User: The target is a periplasmic protein from Snodgrassella.

Target sequence: MKSFTRVVTLAALSSLSMAAFAAPATEVPTAVMTETVVVQEHAPVKGWVNTHSILPQLNLSTQQKALVQKIDHQYASQRPLMSNENRQTLSNLQQLRRNLVTGKRFDDAKAKNMIAQEQQIWAQQQQARADYDFLQLKREHDIYQILTPKQQQQYWHLRQQQKLLR

Starting minibinder: MSEEEKRRKYLEKLEKELDKKLDELTKQIDKLEAKHGGTEKMGTFSEEDRIIYRDLLEKRARAEFALNDVIRALM

Computed backbone of the complex, before any changes:
Amino acid sequence: MKSFTRVVTLAALSSLSMAAFAAPATEVPTAVMTETVVVQEHAPVKGWVNTHSILPQLNLSTQQKALVQKIDHQYASQRPLMSNENRQTLSNLQQLRRNLVTGKRFDDAKAKNMIAQEQQIWAQQQQARADYDFLQLKREHDIYQILTPKQQQQYWHLRQQQKLLR
Amino acid sequence: MSEEEKRRKYLEKLEKELDKKLDELTKQIDKLEAKHGGTEKMGTFSEEDRIIYRDLLEKRARAEFALNDVIRALM
């Protein structure tokens, strides 16, 4: 792996994902943590809001807590994962790629169609990421709107401390 | 084993671990949703359960993005 331009590590995701809810992630080898990762490009980026740590500090009313729960439910069903159909299609395109390379004559039309199908799948995945990010931003907006002006000031103060906007 | 074979085996291992992680997170999410009458009947989450639920959803989405990246790298 050391000669590759990009190296994927599970350690950051395993640590983040497992620390609160599962023991297996706490034992990810240190060597995995030292490699540069494609996966880290999708780790929390600047500007990504962690509202579940902020809201408990705002002394929300019972009515505000109920509204946050409704807002969280409204946005809970959004899944950025590639469909099983698209995942199967990508697997089939891997076989087609091998056949195009190893075949006696290069089939231009099949190659162009394969590239177009693959690009369409990655465009769909990028749109799903954008849709997820948009809905998380809209979720933050909707939660912000139920806060009193004093709670809004405290919200930005705590958010500033997370350094996600800097 | 060549460096390319080591990289591919490493990525295949990550893919399996992410699939397993997603299954585990989904089970925890489903269990919490079932405790409170499913996603359409969310009126009874305690504040503690709501915080856990939101944390689980965010962790699952991050793992889903990571899995898509691993699949792309294996292409």

Every structure and outcome here comes from a computed prediction, with no binding measurements behind it. What does E47H+R72L do to the binder?

Expert: Predicted affinity decreases, so the starting design stays. H47 still touches the target's K65 but loses glutamate's salt bridge to it. L72 keeps arginine's contact with target W122 and adds M82, L90 and Q125. The lost charge pair may outweigh the added packing, though the two effects cannot be separated.

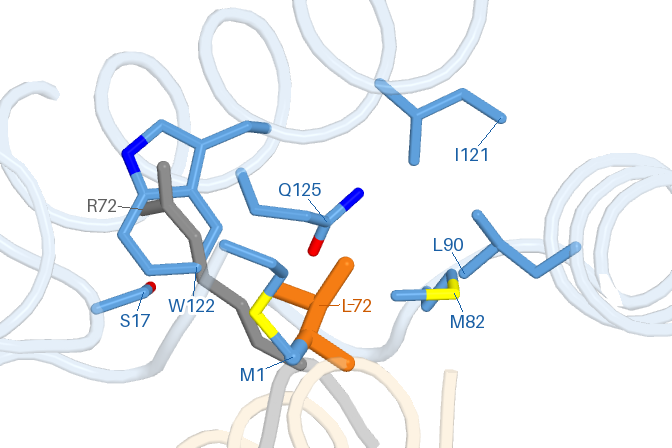
R72L is shown near target M82, L90, W122 and Q125, with the old side chain gray, the new one orange and target residues blue. Here and below, any dashes link polar atoms that lie close in one sampled model; the discussion ignores those that don't recur across predictions.

User: What about E47M+L56M+E64R+V70N?

Expert: Predicted affinity decreases sharply. The binder cannot be placed reliably, so its new contacts are unknown. Its E47 and E64 had formed salt bridges with target K65 and R79, while L56 and V70 had no consistent partner. Removing both acids and putting a positive charge near R79 is a plausible cause.

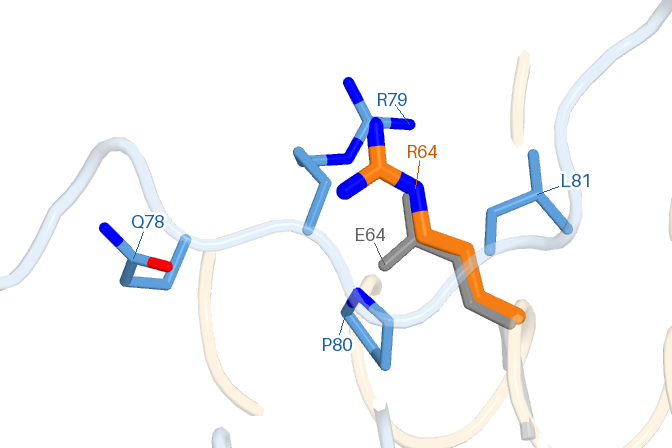
E64R is overlaid on the earlier design's pose beside target R79, P80 and L81.

User: How does L57T+L67F fare?

Expert: It brings a large decrease in predicted affinity. Binder position 57 goes from no regular contact to grazing target A76. L67 only brushed target L81 and R87, whereas F67 rests against M82 and R87. The binder also sits differently, which suggests the original arrangement may not accommodate the ring.

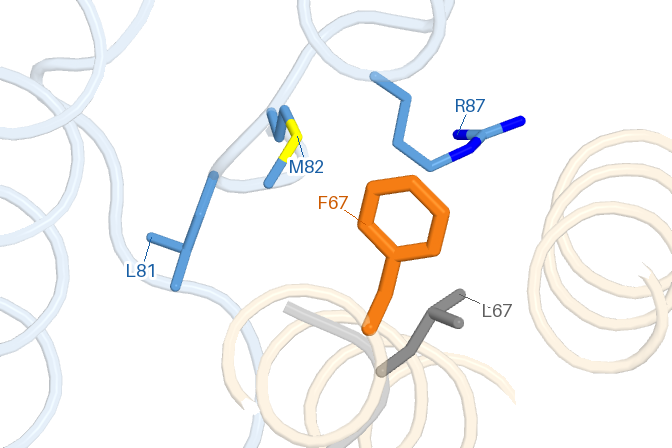
L67F appears with target L81, M82 and R87.

User: And R54V+R62H?

Expert: Predicted affinity is about the same, and the starting design remains the best design so far. R54 lay against target H52 and R139 and hydrogen-bonded to Q136; V54 meets D72 instead. H62 only skims target V45, W48 and Y132, where arginine leaned on W48. Relief of the repulsion between binder R54 and target R139 may offset the lost contacts.

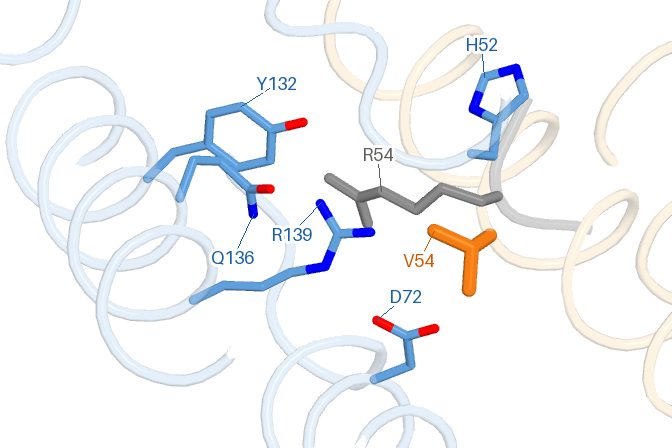
R54V is shown among target H52, D72, Q136 and R139.

User: What happens with T44F+R50Y?

Expert: Predicted affinity increases, making this the best design so far. R50, on the binder's second helix, touched target Q69 and formed a salt bridge with D72. Y50 lies along V68, Q69 and D72 and hydrogen-bonds to D72, so tyrosine seems to cover this target helix while keeping a polar link.

In the binder's loop, F44 grazes target Q69 where threonine had no steady partner, and the F45 backbone gains a hydrogen bond to Q69. Either edit could contribute, and both carry forward.

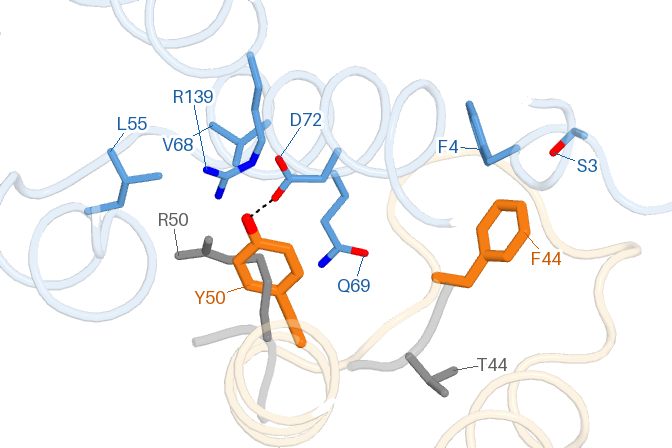
T44F+R50Y is drawn with target V68, Q69, D72 and R139.

User: On that design, what does R54T+R62Y+E64S+N68D do?

Expert: There is little change in predicted affinity, so the edits are not kept. T54 loses arginine's contact with target R139 and only brushes H52 and D72. Position 62 moves from target P44 and V45 to K46 and G47. S64 gives up the salt bridge to target R79 but hydrogen-bonds to the P80 backbone, while D68 trades its bond to that backbone for one to Q125. These exchanges may roughly cancel.

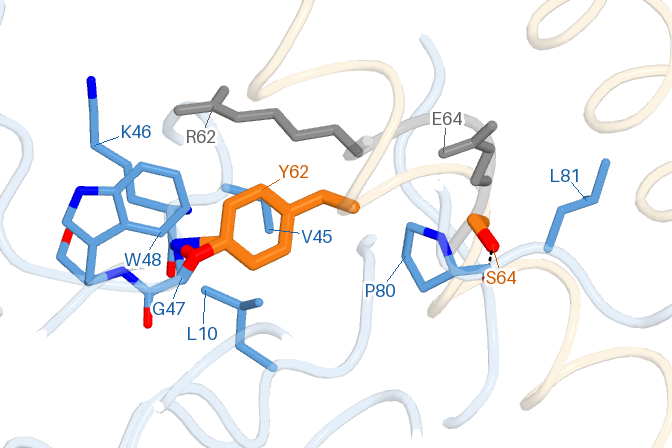
R62Y+E64S is shown with target K46, G47, P80 and L81.

User: What comes of M42W+L57V+N68Y+D69L?

Expert: Predicted affinity decreases steeply. W42 gains contact with target H73, and position 57 still has no regular partner. Y68 reaches target W122, Q125 and Q126 but lacks asparagine's hydrogen bond to the P80 backbone. L69 loses aspartate's salt bridge to target R129 and gains nothing. The added bulk apparently fails to repay those polar links.

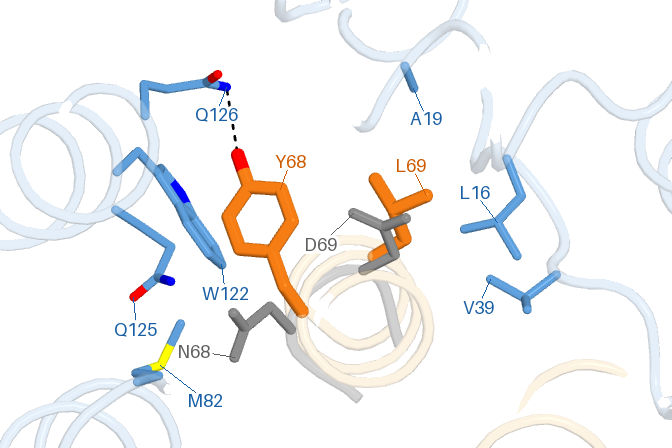
N68Y+D69L appears with target M82, W122, Q125 and Q126.

User: How about R54E+M75L?

Expert: This pair decreases predicted affinity. E54 turns the repulsion from target R139 into a salt bridge, but now sits close to the negative D72. L75 keeps methionine's contacts with target L90 and Q94 and adds W122. With opposite target charges flanking position 54, reversing its charge may just exchange one conflict for another, though M75L could share the blame.

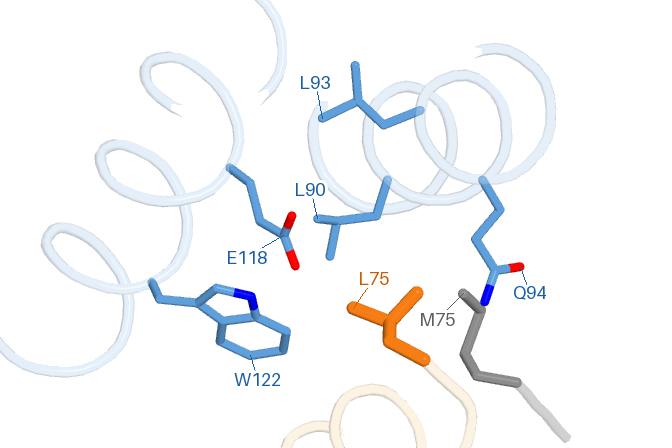
M75L is shown beside target L90, Q94 and W122.

User: What does F45L+R72F give?

Expert: Predicted affinity holds about level, leaving T44F+R50Y as the best design so far. L45 preserves the hydrogen bond to target Q69, which uses the binder's backbone. F72 extends beyond arginine's contact with target W122 to M82, L90, I121 and Q125. Covering more of this largely hydrophobic patch brings no evident net benefit.

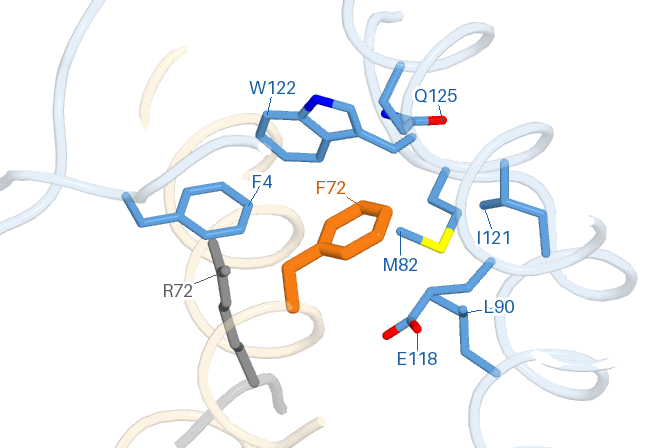
R72F is drawn among target M82, L90, I121, W122 and Q125.

User: And R60E+R62H?

Expert: Predicted affinity increases, and both edits join the best design so far. R60 held a positive charge next to target R79; E60 forms a salt bridge with it and touches L81. H62 keeps contact with target P44 and exchanges V45 for W48.

As the binder shifts, its first helix engages target R79 too, through packing by I29 and salt bridges from D30 and E33, while E15 and D19 lose their bridges to target R87. Surrounding R79 with acids is a likely source of the gain, although R60E is not tested alone.

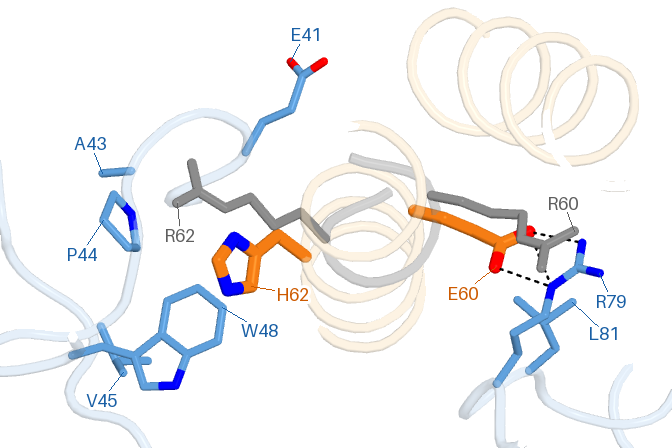
R60E+R62H is shown with target P44, W48, R79 and L81.

User: From there, what does R7H+R54Q do?

Expert: It leaves predicted affinity essentially unchanged and is not retained. H7 meets target T34, where arginine had no stable contact. Q54 stays on target H52 and picks up D72, shedding both the hydrogen bond to Q136 and the repulsion from R139. Again, a neutral residue here looks like an even trade.

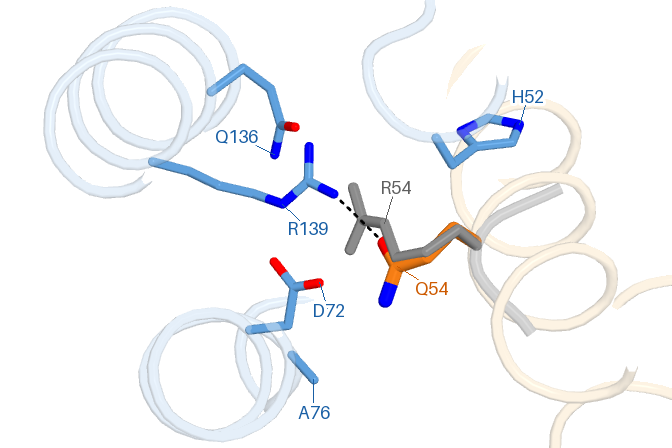
R54Q appears among target H52, D72, Q136 and R139.

User: What is the effect of F65L+L67F?

Expert: A large decrease in predicted affinity follows. F65 nestled against target P80, R129 and Y132, with a backbone hydrogen bond to R129; L65 hardly reaches R129. Binder A61 also loses target P80, while F67 presses on R87, which leucine only grazed. Losing the ring at 65 probably hurts, but L67F was part of an earlier large decrease too.

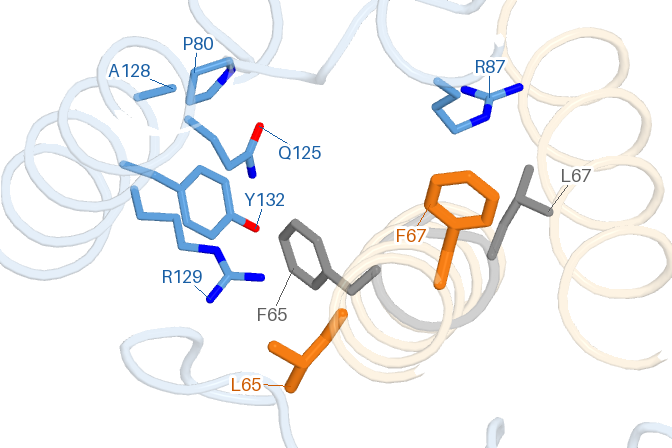
F65L+L67F is shown with target P80, R87, R129 and Y132.

User: How does Y50F+E64R turn out?

Expert: Predicted affinity decreases greatly. F50 still lies along target V68, Q69 and D72, but without the hydroxyl it loses the hydrogen bonds to D72 and R139. R64 touches target P80 and L81 but lacks glutamate's salt bridge to R87 and hydrogen bond to the M82 backbone. Both edits remove polar links, and a positive charge probably suits the region of target R79 and R87 poorly.

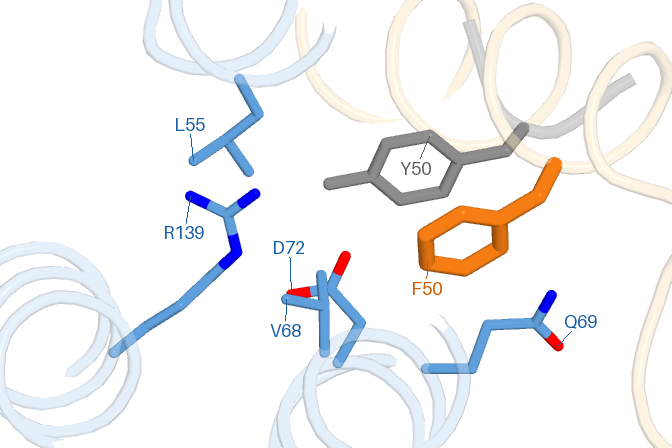
Y50F is drawn beside target V68, Q69, D72 and R139.

User: What about L22F+D30N, on the binder's first helix?

Expert: Here predicted affinity decreases. F22 makes fuller contact with target L81 than leucine did, but N30 only skims R79, where aspartate formed a salt bridge. Binder I29 loses R79 as well. This fits the idea that the acidic cluster around that arginine matters, although the larger ring may also disturb the fit.

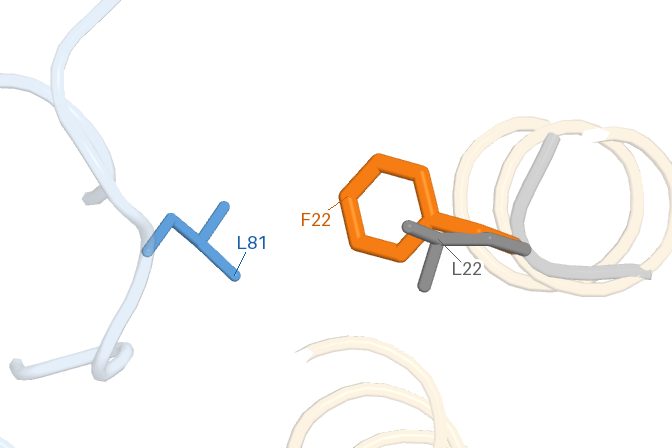
L22F is shown next to target L81.

User: And D55L+A61D+N68S+R72F?

Expert: The result is a steep decrease in predicted affinity. L55 settles against target H52, and F72 spreads around W122. However, D61 keeps only Y132 of alanine's target partners P80 and Y132, and S68 keeps the hydrogen bond to Q125 but loses the one to R87. Binder I29, D30 and E33 all let go of target R79. A charge in alanine's snug site may be responsible, but no single edit is isolated.

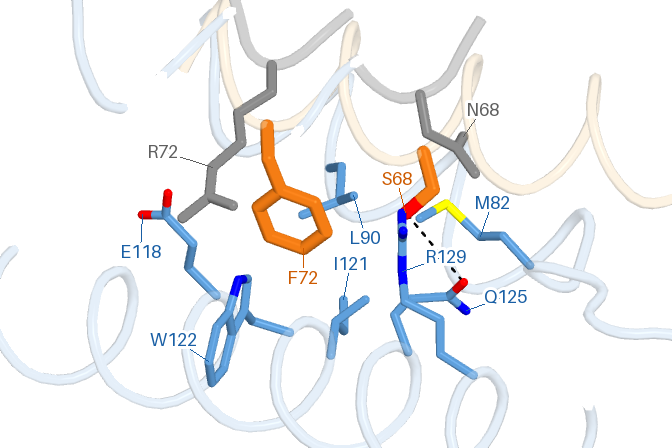
N68S+R72F appears with target L90, I121, W122 and Q125.

User: What does K21E+N68M do?

Expert: Predicted affinity barely moves, so neither edit carries forward. Binder position 21 has no lasting target contact in either form. M68 replaces asparagine's hydrogen bonds to target R87 and Q125 with packing against M82, R87, W122 and Q125, which may be of similar value.

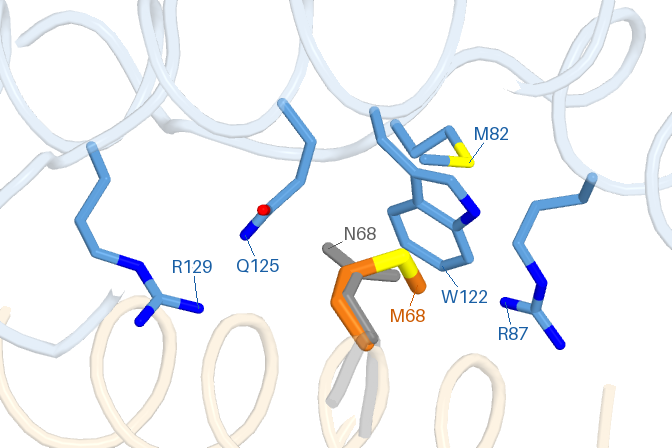
N68M is shown among target M82, R87, W122 and Q125.

User: How does E58Q+E64S+I71L+R72K fare?

Expert: It increases predicted affinity and becomes the best design so far. Q58 keeps target W48, adds H52 and hydrogen-bonds to the V49 backbone; its amide can donate a hydrogen bond, which a carboxylate cannot. S64 gives up links to target R87 and the M82 backbone for a hydrogen bond to the P80 backbone.

L71 stays on target R87 and trades W122 for M82 and L90, while K72 touches W122 as arginine did. Binder E15 and D19 also regain their salt bridges to R87. The credit belongs to the edits as a set.

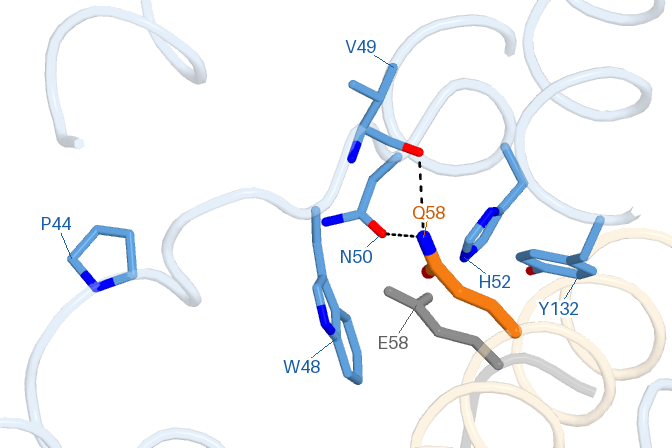
E58Q is drawn with target W48, V49 and H52.

User: What happens with K41D+F45K?

Expert: Predicted affinity stays about the same, and the edits are left out. Binder position 41 has no regular partner before or after. K45 loses the backbone hydrogen bond to target Q69, and binder F44 and Y50 slip off Q69 too. New contacts from binder E47 to target P56 and from Y50 to target H52 may compensate, though the contacts do not clearly explain the result.

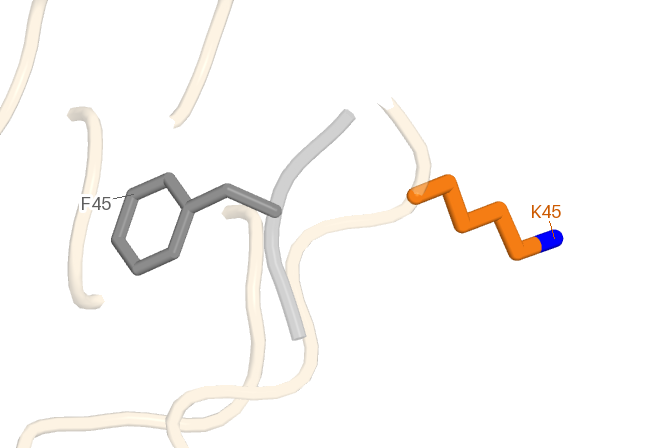
F45K is shown with the old binder overlaid on the new pose and no target residue near enough to draw.

User: Which design is best overall?

Expert: It is the one carrying T44F+R50Y+E58Q+R60E+R62H+E64S+I71L+R72K, with a confidently modelled interface and a large increase in predicted affinity over the start.

Its sequence is: MSEEEKRRKYLEKLEKELDKKLDELTKQIDKLEAKHGGTEKMGFFSEEDYIIYRDLLQKEAHASFALNDVLKALM

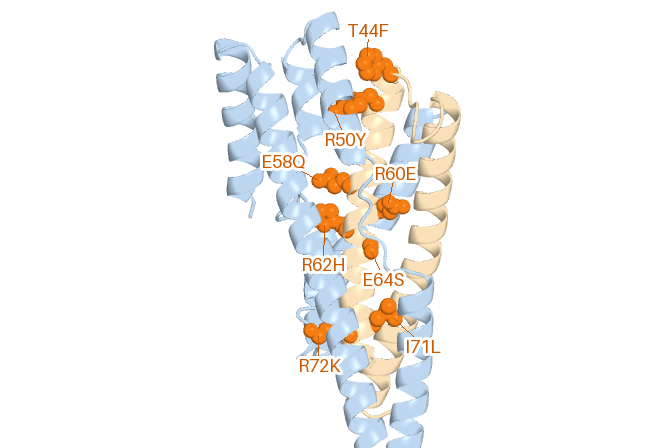
The whole final complex is shown with the target pale blue, the binder pale orange and the side chains that differ from the start as orange spheres.

User: What does this target want from a binder?

Expert: The predictions favor acids facing two target arginines: binder D30, E33 and E60 around R79, and E15 and D19 at R87. Around target P80, they favor a small A61 and an aromatic F65, both also touching Y132, with S64 bonding to the target backbone.

They also favor side chains that both pack and hydrogen-bond: Y50 against target V68, Q69 and D72, and Q58 and H62 at target W48. Binder F44 covers target A66, Q69 and H73, while the aliphatic L71 and M75 meet the patch around target L90. Position 54 appears to tolerate neutral residues, and larger hydrophobic contact at 72 shows no clear reward.

Because the edits come in groups, what to avoid is an inference. The predictions disfavor designs with arginine at binder position 64, phenylalanine at 67 or aspartate at 61, and those that remove the Y50 hydroxyl, the F65 ring or the acid at 30 or 69. Extra hydrophobic contact often fails to make up for a lost salt bridge or hydrogen bond.